# Editing a minibinder against a Periweissella phosphoesterase

Target, a phosphoesterase from Periweissella: MQYVIVSDTHGDRGILVDIFKKYADTATQIFYNGDSELAANDSVFTDVSTVKGNMDFDFDFANEQTYQDDNVTVFQAHGHLLGVNTSLTSLLLRAEEVGANIATFGHTHQLGVEMINGILAINPGSISQPRGQYSRLGGTYVVVTVENDKYKVQYCNRELAPIANLHFSFNR

Starting minibinder, 63 residues: MVDIDKTDRIIVIKDKDKDSYTLMFVRKNNSFYPVDGSEIPSEELKEFVEEMRKLGKKVEYVD

The predicted pose of the binder on its target:
């Protein structure tokens, strides 16, 4: 089962078109974590689980989404309403309330992946405006492969290629 | 502050435009947080990598 997570494009519609087209036929679900600065009814978001970021002014974007299939429950929020610049506490409490295995967010533009109390927290970074200690990697997004006993998280670049050695495995 | 005892992998990130490298200190549970990043001058990298490998840490590079 393959899942794709992208965030924080800030008007860079073209890269979303490229990424979503690449994975349209192989991903079980694609997630966009907010700050597109596009309209909620933009056709680029067709079949994409999308949330509202702090720079999105279209109120037809939902503030959060809960996605569920036979393999995962994903809590999705941009994070700006959950204090993610300070800590992941509120994000993880919301994820626990909905029974999520995965909590995914954006907002900080800083990539990170961590297993906390049975919840895999994933920030894909910004595909367009990376920030922080790892910004030298350039823009990033994430591909998650879910197997019976593992999550496999791979960071990918703007060339739609895996970034060598930026992969992380977690027991499920 | 990075805790080497809790680190399993160190990922070295090159920037052709700088005389330094970014180090990502991946924890033994395969997590990494934004605070697990550090920077090292280019001239210090070789000795640092040698020391980390002597401590049994995996050192990997982003090309």
């Amino acid at each position: 089962m393959q899942y794709v997570i992208v965030s924080d494009t800030h008007g860079d519609r073209g890269i979303l078109v490229d990424i979503f087209k690449k994975y349209a036929d192989t991903a079980t679900q694609i997630f966009y974590n907010g700050d597109s600065e596009l309209a909620a009814n933009d056709s680029v978001f067709t079949d994409v689980s999308t949330v509202k970021g702090n720079m999105d002014f279209d109120f037809d974007f939902a503030n959060e989404q809960t996605y569920q299939d036979d393999n995962v429950t994903v809590f999705q929020a941009h994070g700006h309403l959950l204090g993610v610049n300070t800590s992941l506490t509120s994000l993880l409490l919301r994820a626990e309330e909905v029974g999520a295995n995965i909590a995914t967010f954006g907002h900080t533009h800083q990539l990170g992946v961590e297993m906390i109390n049975g919840i895999l927290a994933i920030n894909p970074g910004s595909i367009s405006q990376p920030r922080g200690q790892y910004s030298r990697l350039g823009g990033t997004y994430v591909v998650v492969t879910v197997e019976n006993d593992k999550y496999k998280v791979q960071y990918c670049n703007r060339e739609l290629a895996p970034i060598a050695n930026l992969h992380f495995s977690f027991n499920r | 502050m990075v805790d080497i005892d809790k680190t399993d992998r160190i990922i070295v990130i090159k920037d052709k435009d700088k005389d330094s490298y970014t180090l990502m200190f991946v924890r033994k549970n395969n997590s990494f947080y934004p605070v697990d990043g550090s920077e090292i001058p280019s001239e210090e990298l070789k000795e640092f990598v040698e020391e980390m490998r002597k401590l049994g840490k995996k050192v990997e590079y982003v090309d």

The site combined target strands (Gly112 to Met115, Tyr155, His167 to Phe170), nearby loops bearing Leu111, Tyr134, Asn165 and Leu166, and a helix carrying Arg136 and Leu137. It offered hydrophobic side chains, backbone groups free to hydrogen-bond, and charges at Glu114 and Arg136.

All structures and binding effects here were computed by a model, not measured. Each design was made from the parent, the best binder up to that point, and its edits were kept only where stated.

## Design 1: p.Asn30Trp and p.Ser31His

In binder strand 3, Asn30 lay against target Phe170 and Ser31 against target Glu114. They hydrogen-bonded to the target backbone at Ser169 and Met115, respectively. Judged against the parent, the edits conferred greatly diminished predicted binding. The binder could not be placed reliably. Two bulky rings may have fitted poorly so close to the target backbone.

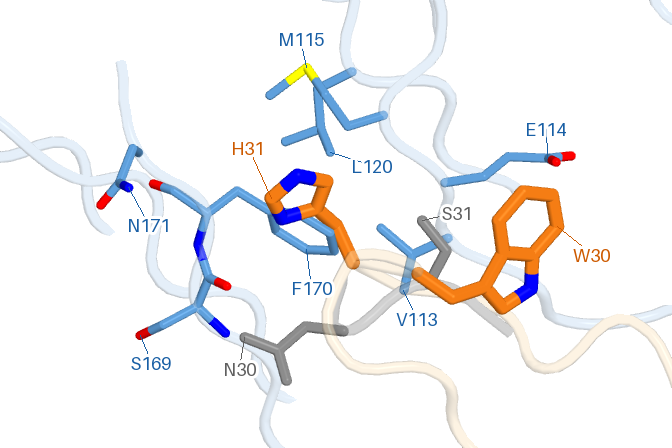
Edits p.Asn30Trp and p.Ser31His laid onto the parent's pose, with old side chains in gray, new ones in orange, and target residues including Glu114, Met115, Ser169 and Phe170 in blue. These views use one predicted model apiece and draw its polar contacts as dashes; the description keeps to bonds found in a majority of the models.

## Design 2: p.Met24Ile

Binder Met24, in strand 2, nestled against target Tyr134, Leu166 and Phe168. The computed verdict on isoleucine was a loss. No dependable complex emerged. Both residues are hydrophobic, so shape probably mattered: flexible methionine can reach where a shorter, β-branched chain cannot.

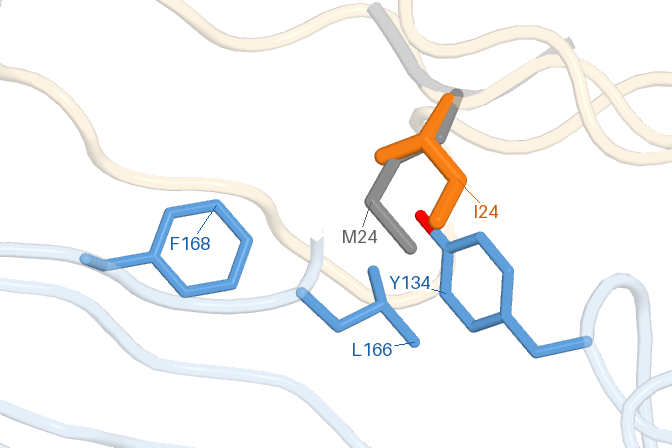
Edit p.Met24Ile with target Tyr134, Leu166 and Phe168.

## Design 3: p.Val26Gly, p.Ser38Glu and p.Glu60Gln

Binder Val26 (strand 2) met target Phe168, Ser38 (strand 4) grazed target Gln133, and Glu60 (strand 5) rested against target Asn165. The edits yielded a binder predicted to grip far less firmly than the parent. Its placement was uncertain. Glycine may have cost both a hydrophobic contact and strand stability, though its effect was not isolated.

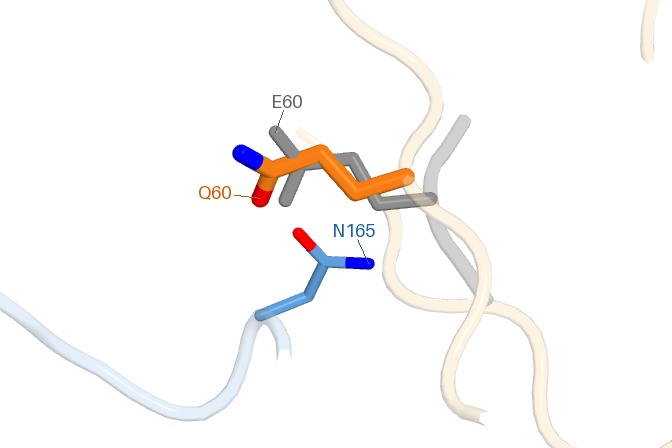
Edit p.Glu60Gln beside target Asn165.

## Design 4: p.Asp36Asn

Asp36, in a binder loop, only brushed target Tyr134. Introducing asparagine brought essentially no shift in predicted binding, and the parent stayed. Asn36 skimmed target Gln133 instead. Binder Pro34 gained contact with target Gln133 and Tyr134, and binder Val35 a backbone hydrogen bond to that glutamine. Meanwhile, binder Met24 lost target Phe168, and binder Gly37 its bond to target Tyr134. These changes may have cancelled out.

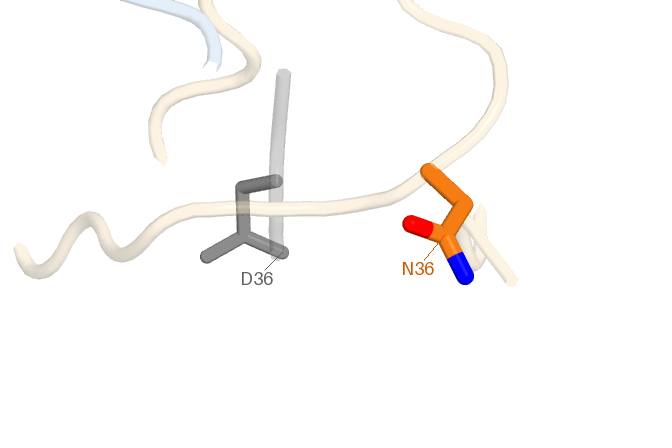
Edit p.Asp36Asn, with the parent laid onto the new pose and no target residue near enough to draw.

## Design 5: p.Pro34Asn, p.Gly37Glu and p.Glu39Lys

In the same binder loop, Pro34 touched target Gln110 and the Gly37 backbone hydrogen-bonded to target Tyr134. Binder Glu39, in strand 4, formed a salt bridge with target Arg136. Given these edits, predicted binding dropped. The model settled on no clear arrangement. Replacing proline and glycine could have reshaped the loop, and lysine may have repelled the arginine.

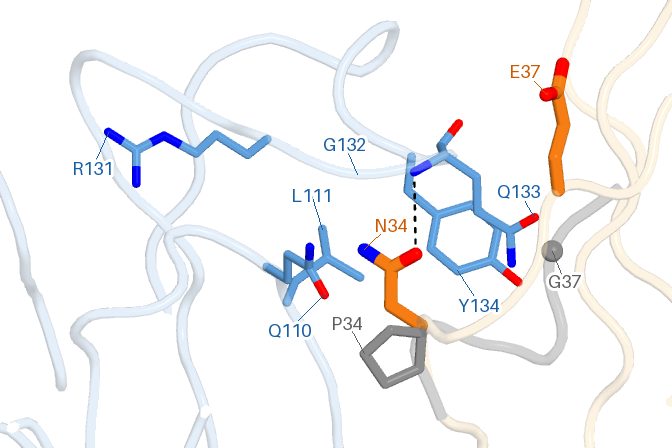
Edits p.Pro34Asn and p.Gly37Glu near target Gln110, Gln133 and Tyr134.

## Design 6: p.Asn30Met, p.Ser38Glu and p.Glu60Lys

Binder Asn30 engaged target Ser169 and Phe170, while binder Ser38 and Glu60 bordered target Gln133 and Asn165, respectively. Relative to the parent, the edits greatly weakened the modelled association. New contacts could not be assigned. Enlarging residue 30 and placing glutamate at 38 had each accompanied an earlier loss, so either could have contributed, as could the charge reversal at 60.

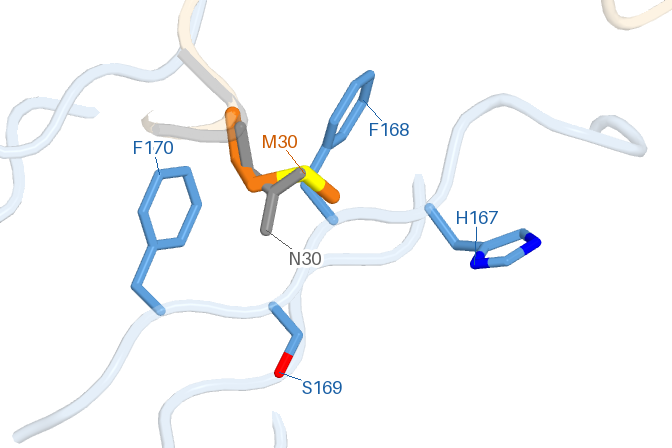
Edit p.Asn30Met alongside target His167 to Phe170.

## Design 7: p.Asn29Tyr and p.Val62Leu

Binder loop residue Asn29 lightly touched target Met115 and Phe170, and Val62, in binder strand 5, sat against target Leu137 and Ile163. Judged against the parent, the pair conferred diminished predicted binding. Both side chains grew, but without a trustworthy structure, crowding remained a guess.

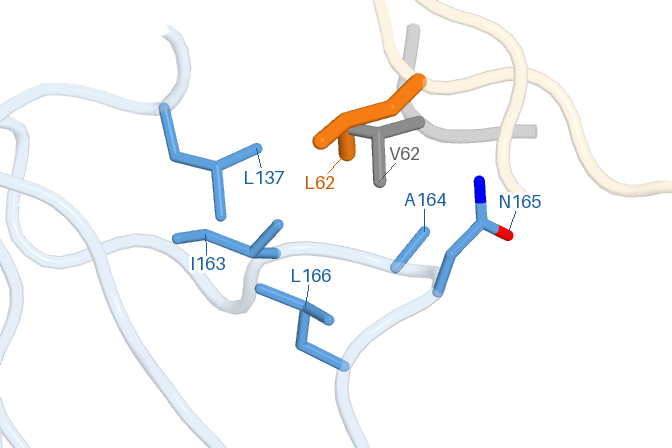
Edit p.Val62Leu among target Leu137, Ile163 and Leu166.

## Design 8: p.Arg9Phe and p.Glu39Lys

Arg9, in binder strand 1, hydrogen-bonded to the target backbone at Asn165 and His167, and binder Glu39 paired with target Arg136. The computed verdict was a heavy loss. The binding geometry was unresolved. A phenyl ring cannot donate arginine's hydrogen bonds, which probably hurt, and Lys39 again put a positive charge where an acid had met the target's arginine.

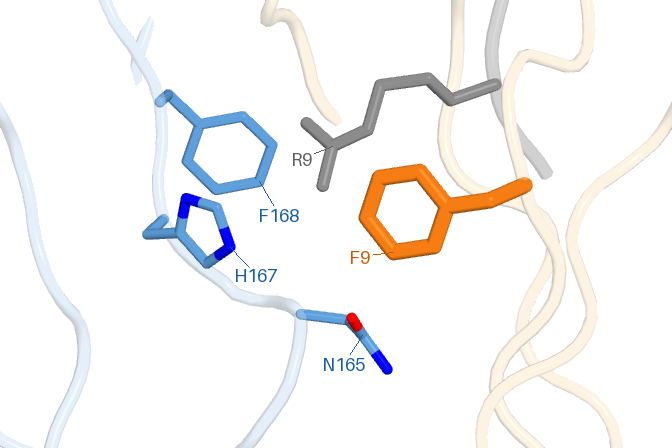
Edit p.Arg9Phe with target Asn165, His167 and Phe168.

## Design 9: p.Asp15Glu, p.Asn30Gly and p.Glu47Asp

Binder loop residue Asp15 formed a salt bridge with target Arg136, and binder Asn30 met target Ser169 and Phe170. Glu47, in the binder's helix, had no lasting target contact. The edits yielded a binder predicted to grip far more firmly, and it became the parent.

Glu15 kept the salt bridge, Asp47 stayed off the interface, and Gly30 only skimmed target Phe168 to Phe170. Binder Pro34 gained contact with target Gly112. Glycine may have eased backbone strain at the start of strand 3, consistent with the losses that accompanied tryptophan and methionine there. The longer acid at 15 could also have helped, and no edit was tested alone.

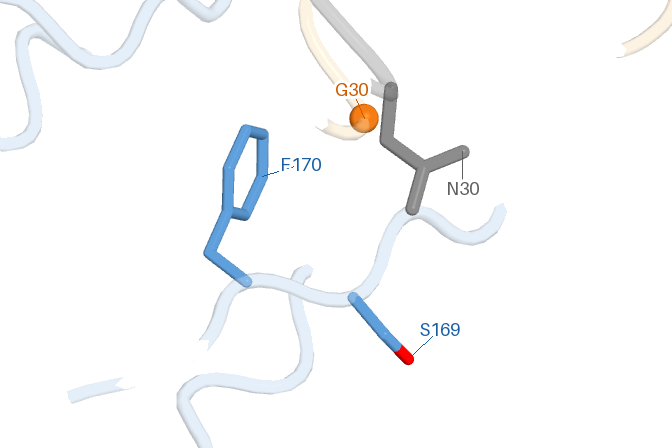
Edit p.Asn30Gly beside target Ser169 and Phe170.

## Design 10: p.Thr22Ala

Thr22, in binder strand 2, contacted target Tyr134 and Arg136 and hydrogen-bonded to the latter. Introducing alanine brought an improvement in predicted binding, and the edit was kept. Ala22 still touched target Arg136. Binder Arg27 gained a salt bridge with target Glu114 and binder Tyr33 reached target Leu88 and Phe105, while binder Pro34 left target Gly112. The smaller side chain perhaps let the binder settle differently, outweighing the lost hydrogen bond.

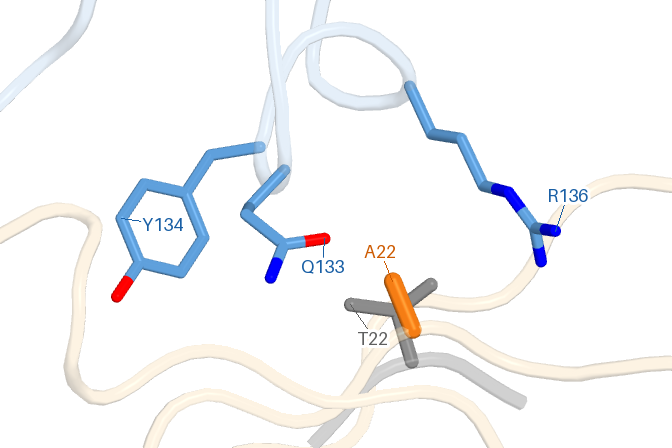
Edit p.Thr22Ala with target Gln133, Tyr134 and Arg136.

## Design 11: p.Tyr33Arg and p.Val35Glu

Binder loop residue Tyr33 lay against target Leu88, Phe105, Gly112 and Glu114, with its backbone bonded to target Tyr134. Binder Val35 had no consistent partner. Given these edits, predicted binding rose, and both were carried forward.

Arg33 retained only the Glu114 contact and the backbone bond, and Glu35 sat near the like charge of target Glu114. The binder also lost the Arg27 salt bridge and hydrogen bonds from Ser20 to target Arg136 and from Gly37 to target Gln133. These contacts did not explain the gain, although arginine may have suited the nearby acid.

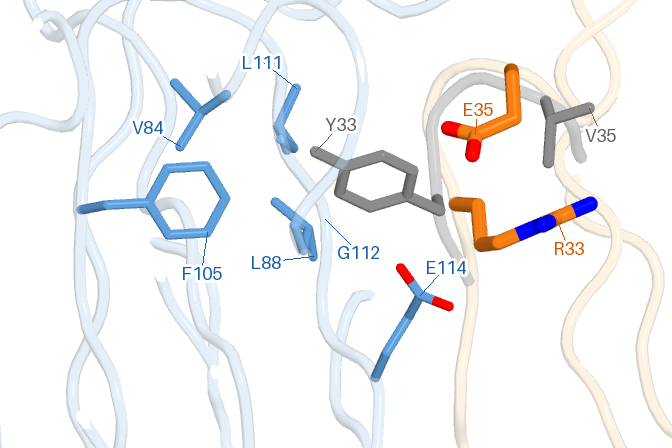
Edits p.Tyr33Arg and p.Val35Glu near target Leu88, Phe105, Gly112 and Glu114.

## Design 12: p.Ile11Met, p.Tyr21Asn and p.Gly37Val

Binder Ile11 (strand 1) pressed against target Leu166 and Phe168, Tyr21 (strand 2) grazed target Arg136, and the Gly37 backbone bonded to target Tyr134. Relative to the parent, the edits sharply weakened the modelled association. Met11 touched target Asn165 in place of the hydrophobic pair, Val37 traded its hydrogen bond for contact with target Gln133, and Asn21 remained marginal. The lost packing and lost bond were both plausible causes.

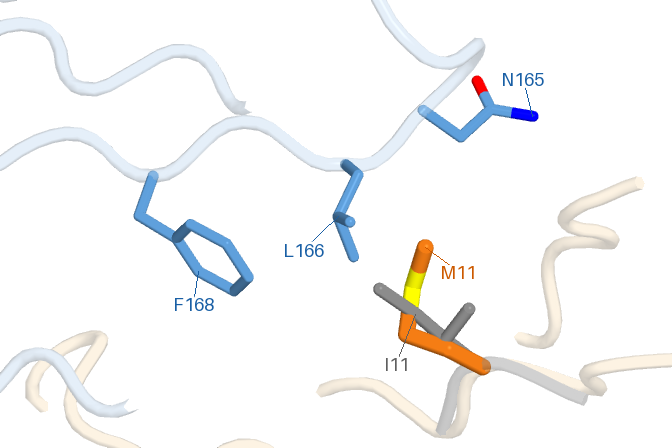
Edit p.Ile11Met with target Asn165, Leu166 and Phe168.

## Design 13: p.Glu15Asn and p.Glu60Asp

Binder Glu15 formed a salt bridge with target Arg136, and binder Glu60 leaned on target Asn165. Judged against the parent, the edits conferred no appreciable change in predicted binding and were not kept. Asn15 hydrogen-bonded to the same arginine, and Asp60 preserved its contact. A neutral polar partner apparently could stand in for the salt bridge.

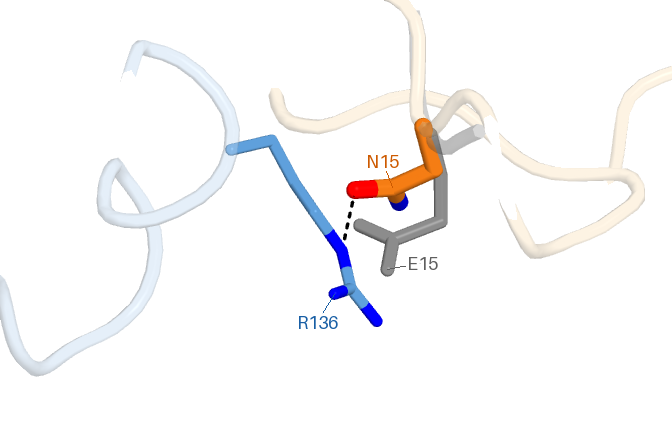
Edit p.Glu15Asn beside target Arg136.

## Design 14: p.Ala22Thr and p.Arg33Tyr

These edits restored two starting residues. Binder Ala22 had touched target Arg136, and binder Arg33 had engaged target Glu114 and Tyr134. The computed verdict was a large loss. Thr22 contacted target Tyr134 instead, while Tyr33 kept the arginine's partners without regaining target Leu88 or Phe105. The result agreed with designs 10 and 11, suggesting that small size at 22, positive charge at 33, or both were useful.

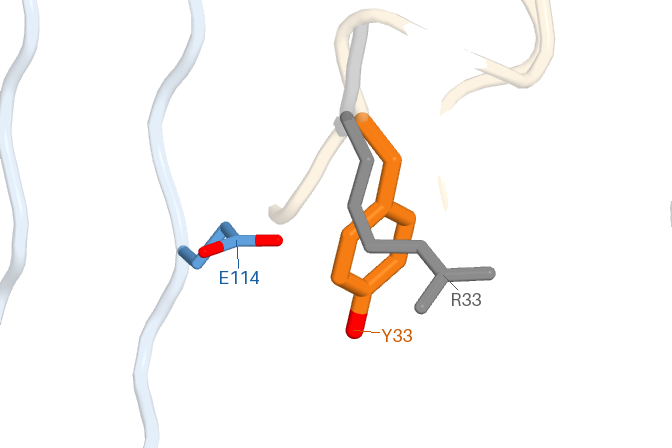
Edit p.Arg33Tyr beside target Glu114.

## Design 15: p.Ser20Arg and p.Arg33Gln

Ser20, in binder strand 2, made glancing contact with target Arg136, and binder Arg33 lay against target Glu114. The edits yielded a binder predicted to grip less firmly than the parent. Gln33 hydrogen-bonded to that glutamate, the Arg20 backbone bonded to target Arg136, and binder Arg27 recovered its salt bridge, but binder Ala22 lost its contact. The added bonds may not have compensated for moving a positive charge from the site's acidic side to its basic side.

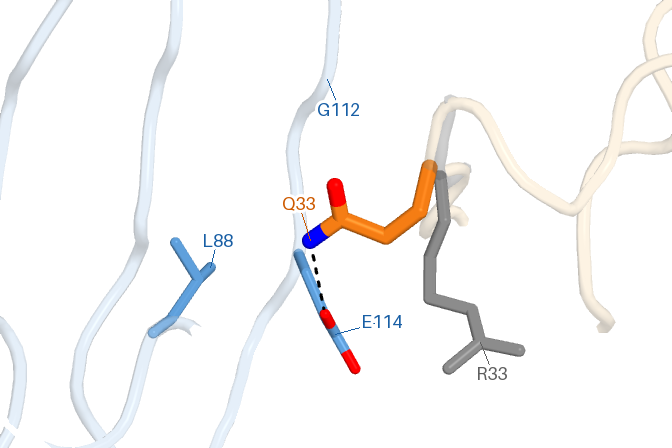
Edit p.Arg33Gln with target Leu88, Gly112 and Glu114.

## Design 16: p.Asn29Phe, p.Phe32Leu and p.Arg33Tyr

Phe32, in binder strand 3, sat among target Leu111, Gly112, Val113, Tyr134, Tyr155 and Phe168, pairing backbone to backbone with Val113. Binder Asn29 brushed target Met115, Ser169 and Phe170, and binder Arg33 met target Glu114. Introducing the edits brought a steep decline in predicted binding. No reliable complex was obtained. Leucine may have underfilled the pocket, though the other edits could have shared the blame.

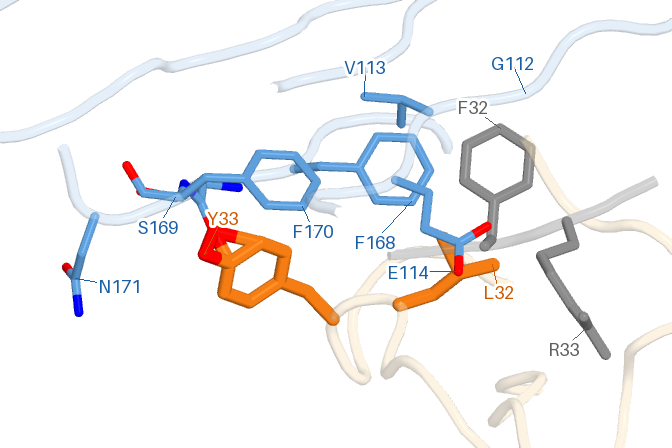
Edits p.Phe32Leu and p.Arg33Tyr near target Gly112, Val113, Glu114 and Phe168.

## Design 17: p.Asn29Asp and p.Phe32Lys

Binder Asn29 lay at the rim near target Phe170, while binder Phe32 filled the pocket lined by target Val113, Tyr155 and Phe168. Given these edits, predicted binding dropped sharply. The binder's position was left in doubt. Burying lysine's charge among largely nonpolar groups was probably costly, while the role of Asp29 could not be separated.

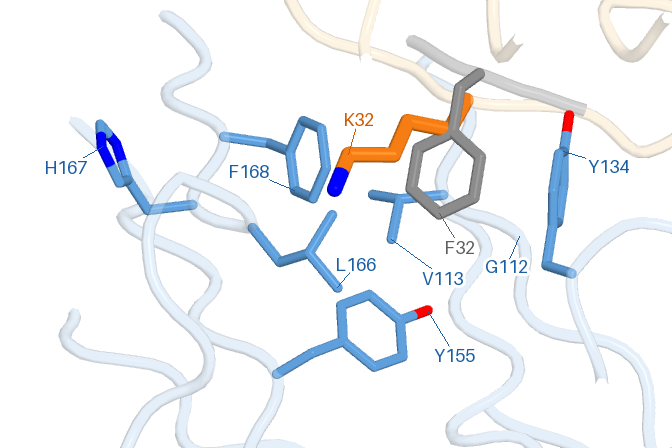
Edit p.Phe32Lys laid onto the parent's pose, with target Val113, Tyr134, Tyr155 and Phe168.

## Design 18: p.Glu15Lys, p.Phe32Trp and p.Glu39Asp

Binder Glu15 paired with target Arg136, Phe32 occupied the pocket, and Glu39 by now only grazed target Gln133. Relative to the parent, the edits greatly weakened the modelled association. The structure was too uncertain to interpret. Tryptophan may have been too large, and Lys15 may have repelled the target's arginine.

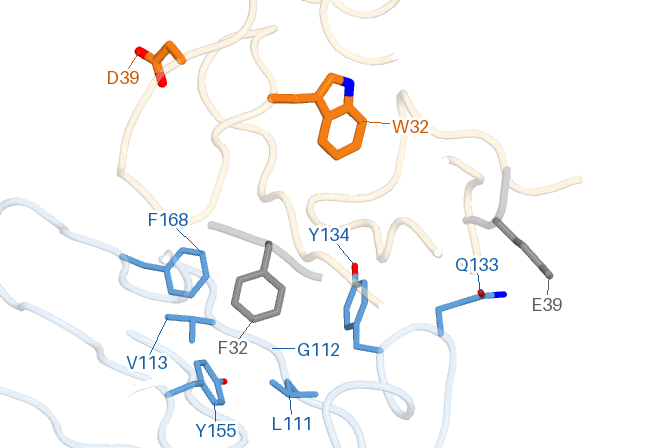
Edits p.Phe32Trp and p.Glu39Asp laid onto the parent's pose, with target Leu111, Gln133, Tyr134, Tyr155 and Phe168.

## Design 19: p.Phe32Tyr

This edit added one hydroxyl to the binder ring enclosed by target Leu111 to Val113, Tyr134, Tyr155 and Phe168. Judged against the parent, it conferred greatly diminished predicted binding. Tyr32 kept the backbone pairing but lost its packing against target Gly112, Val113 and Tyr155. Binder Met24 parted from target Phe168, and binder Arg33 and Gly37 lost their bonds to target Tyr134. The pocket seemingly could not accommodate the polar hydroxyl without displacing neighbouring contacts.

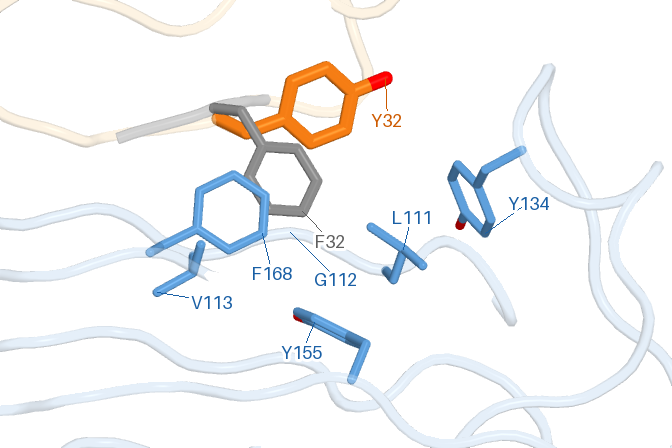
Edit p.Phe32Tyr among target Leu111, Gly112, Val113, Tyr134, Tyr155 and Phe168.

## The final binder

Design 11 was the best overall, with a confidently modelled interface and far better predicted binding than the start. It carried p.Asp15Glu, p.Thr22Ala, p.Asn30Gly, p.Tyr33Arg, p.Val35Glu and p.Glu47Asp.

Final sequence: MVDIDKTDRIIVIKEKDKDSYALMFVRKNGSFRPEDGSEIPSEELKDFVEEMRKLGKKVEYVD

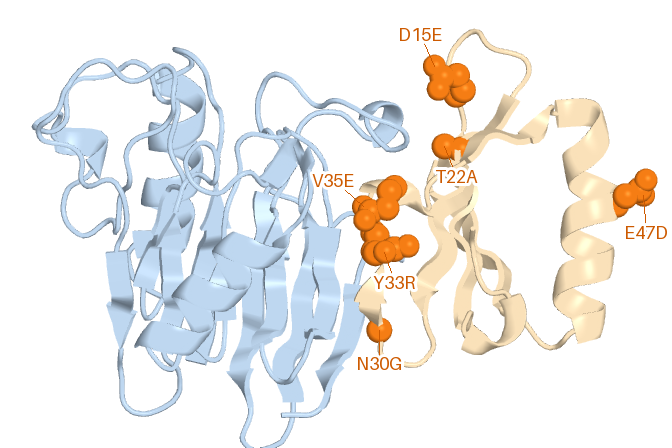
The final complex, with the target in pale blue, the binder in pale orange, and side chains that differ from the start as orange spheres.

## What the target wanted from a binder

The predictions favored a closely fitted hydrophobic centre: phenylalanine at binder position 32, supported by Met24, Ile11 and Val26 around target Phe168, with binder Ile13 and Val62 covering target Leu137. Hydrogen bonds involving backbone groups framed it, from binder Arg9, Ser31, Phe32, Arg33, Gly37 and Tyr61.

Around that centre, they favored alanine at binder position 22 and an acidic or neutral polar residue at 15, both facing target Arg136. Glycine at 30 and arginine at 33, the latter alongside Glu35 and near target Glu114, also belonged to the best binder, though each arrived with other edits.

The clearest things to avoid were tyrosine at 32 and isoleucine at 24, each tested alone. Combined edits also argued against other replacements at 32, bulk at 30, replacing Arg9 or Gly37, stripping the side chain from 26, and positive charges at 15, 20 or 39 on the side facing target Arg136.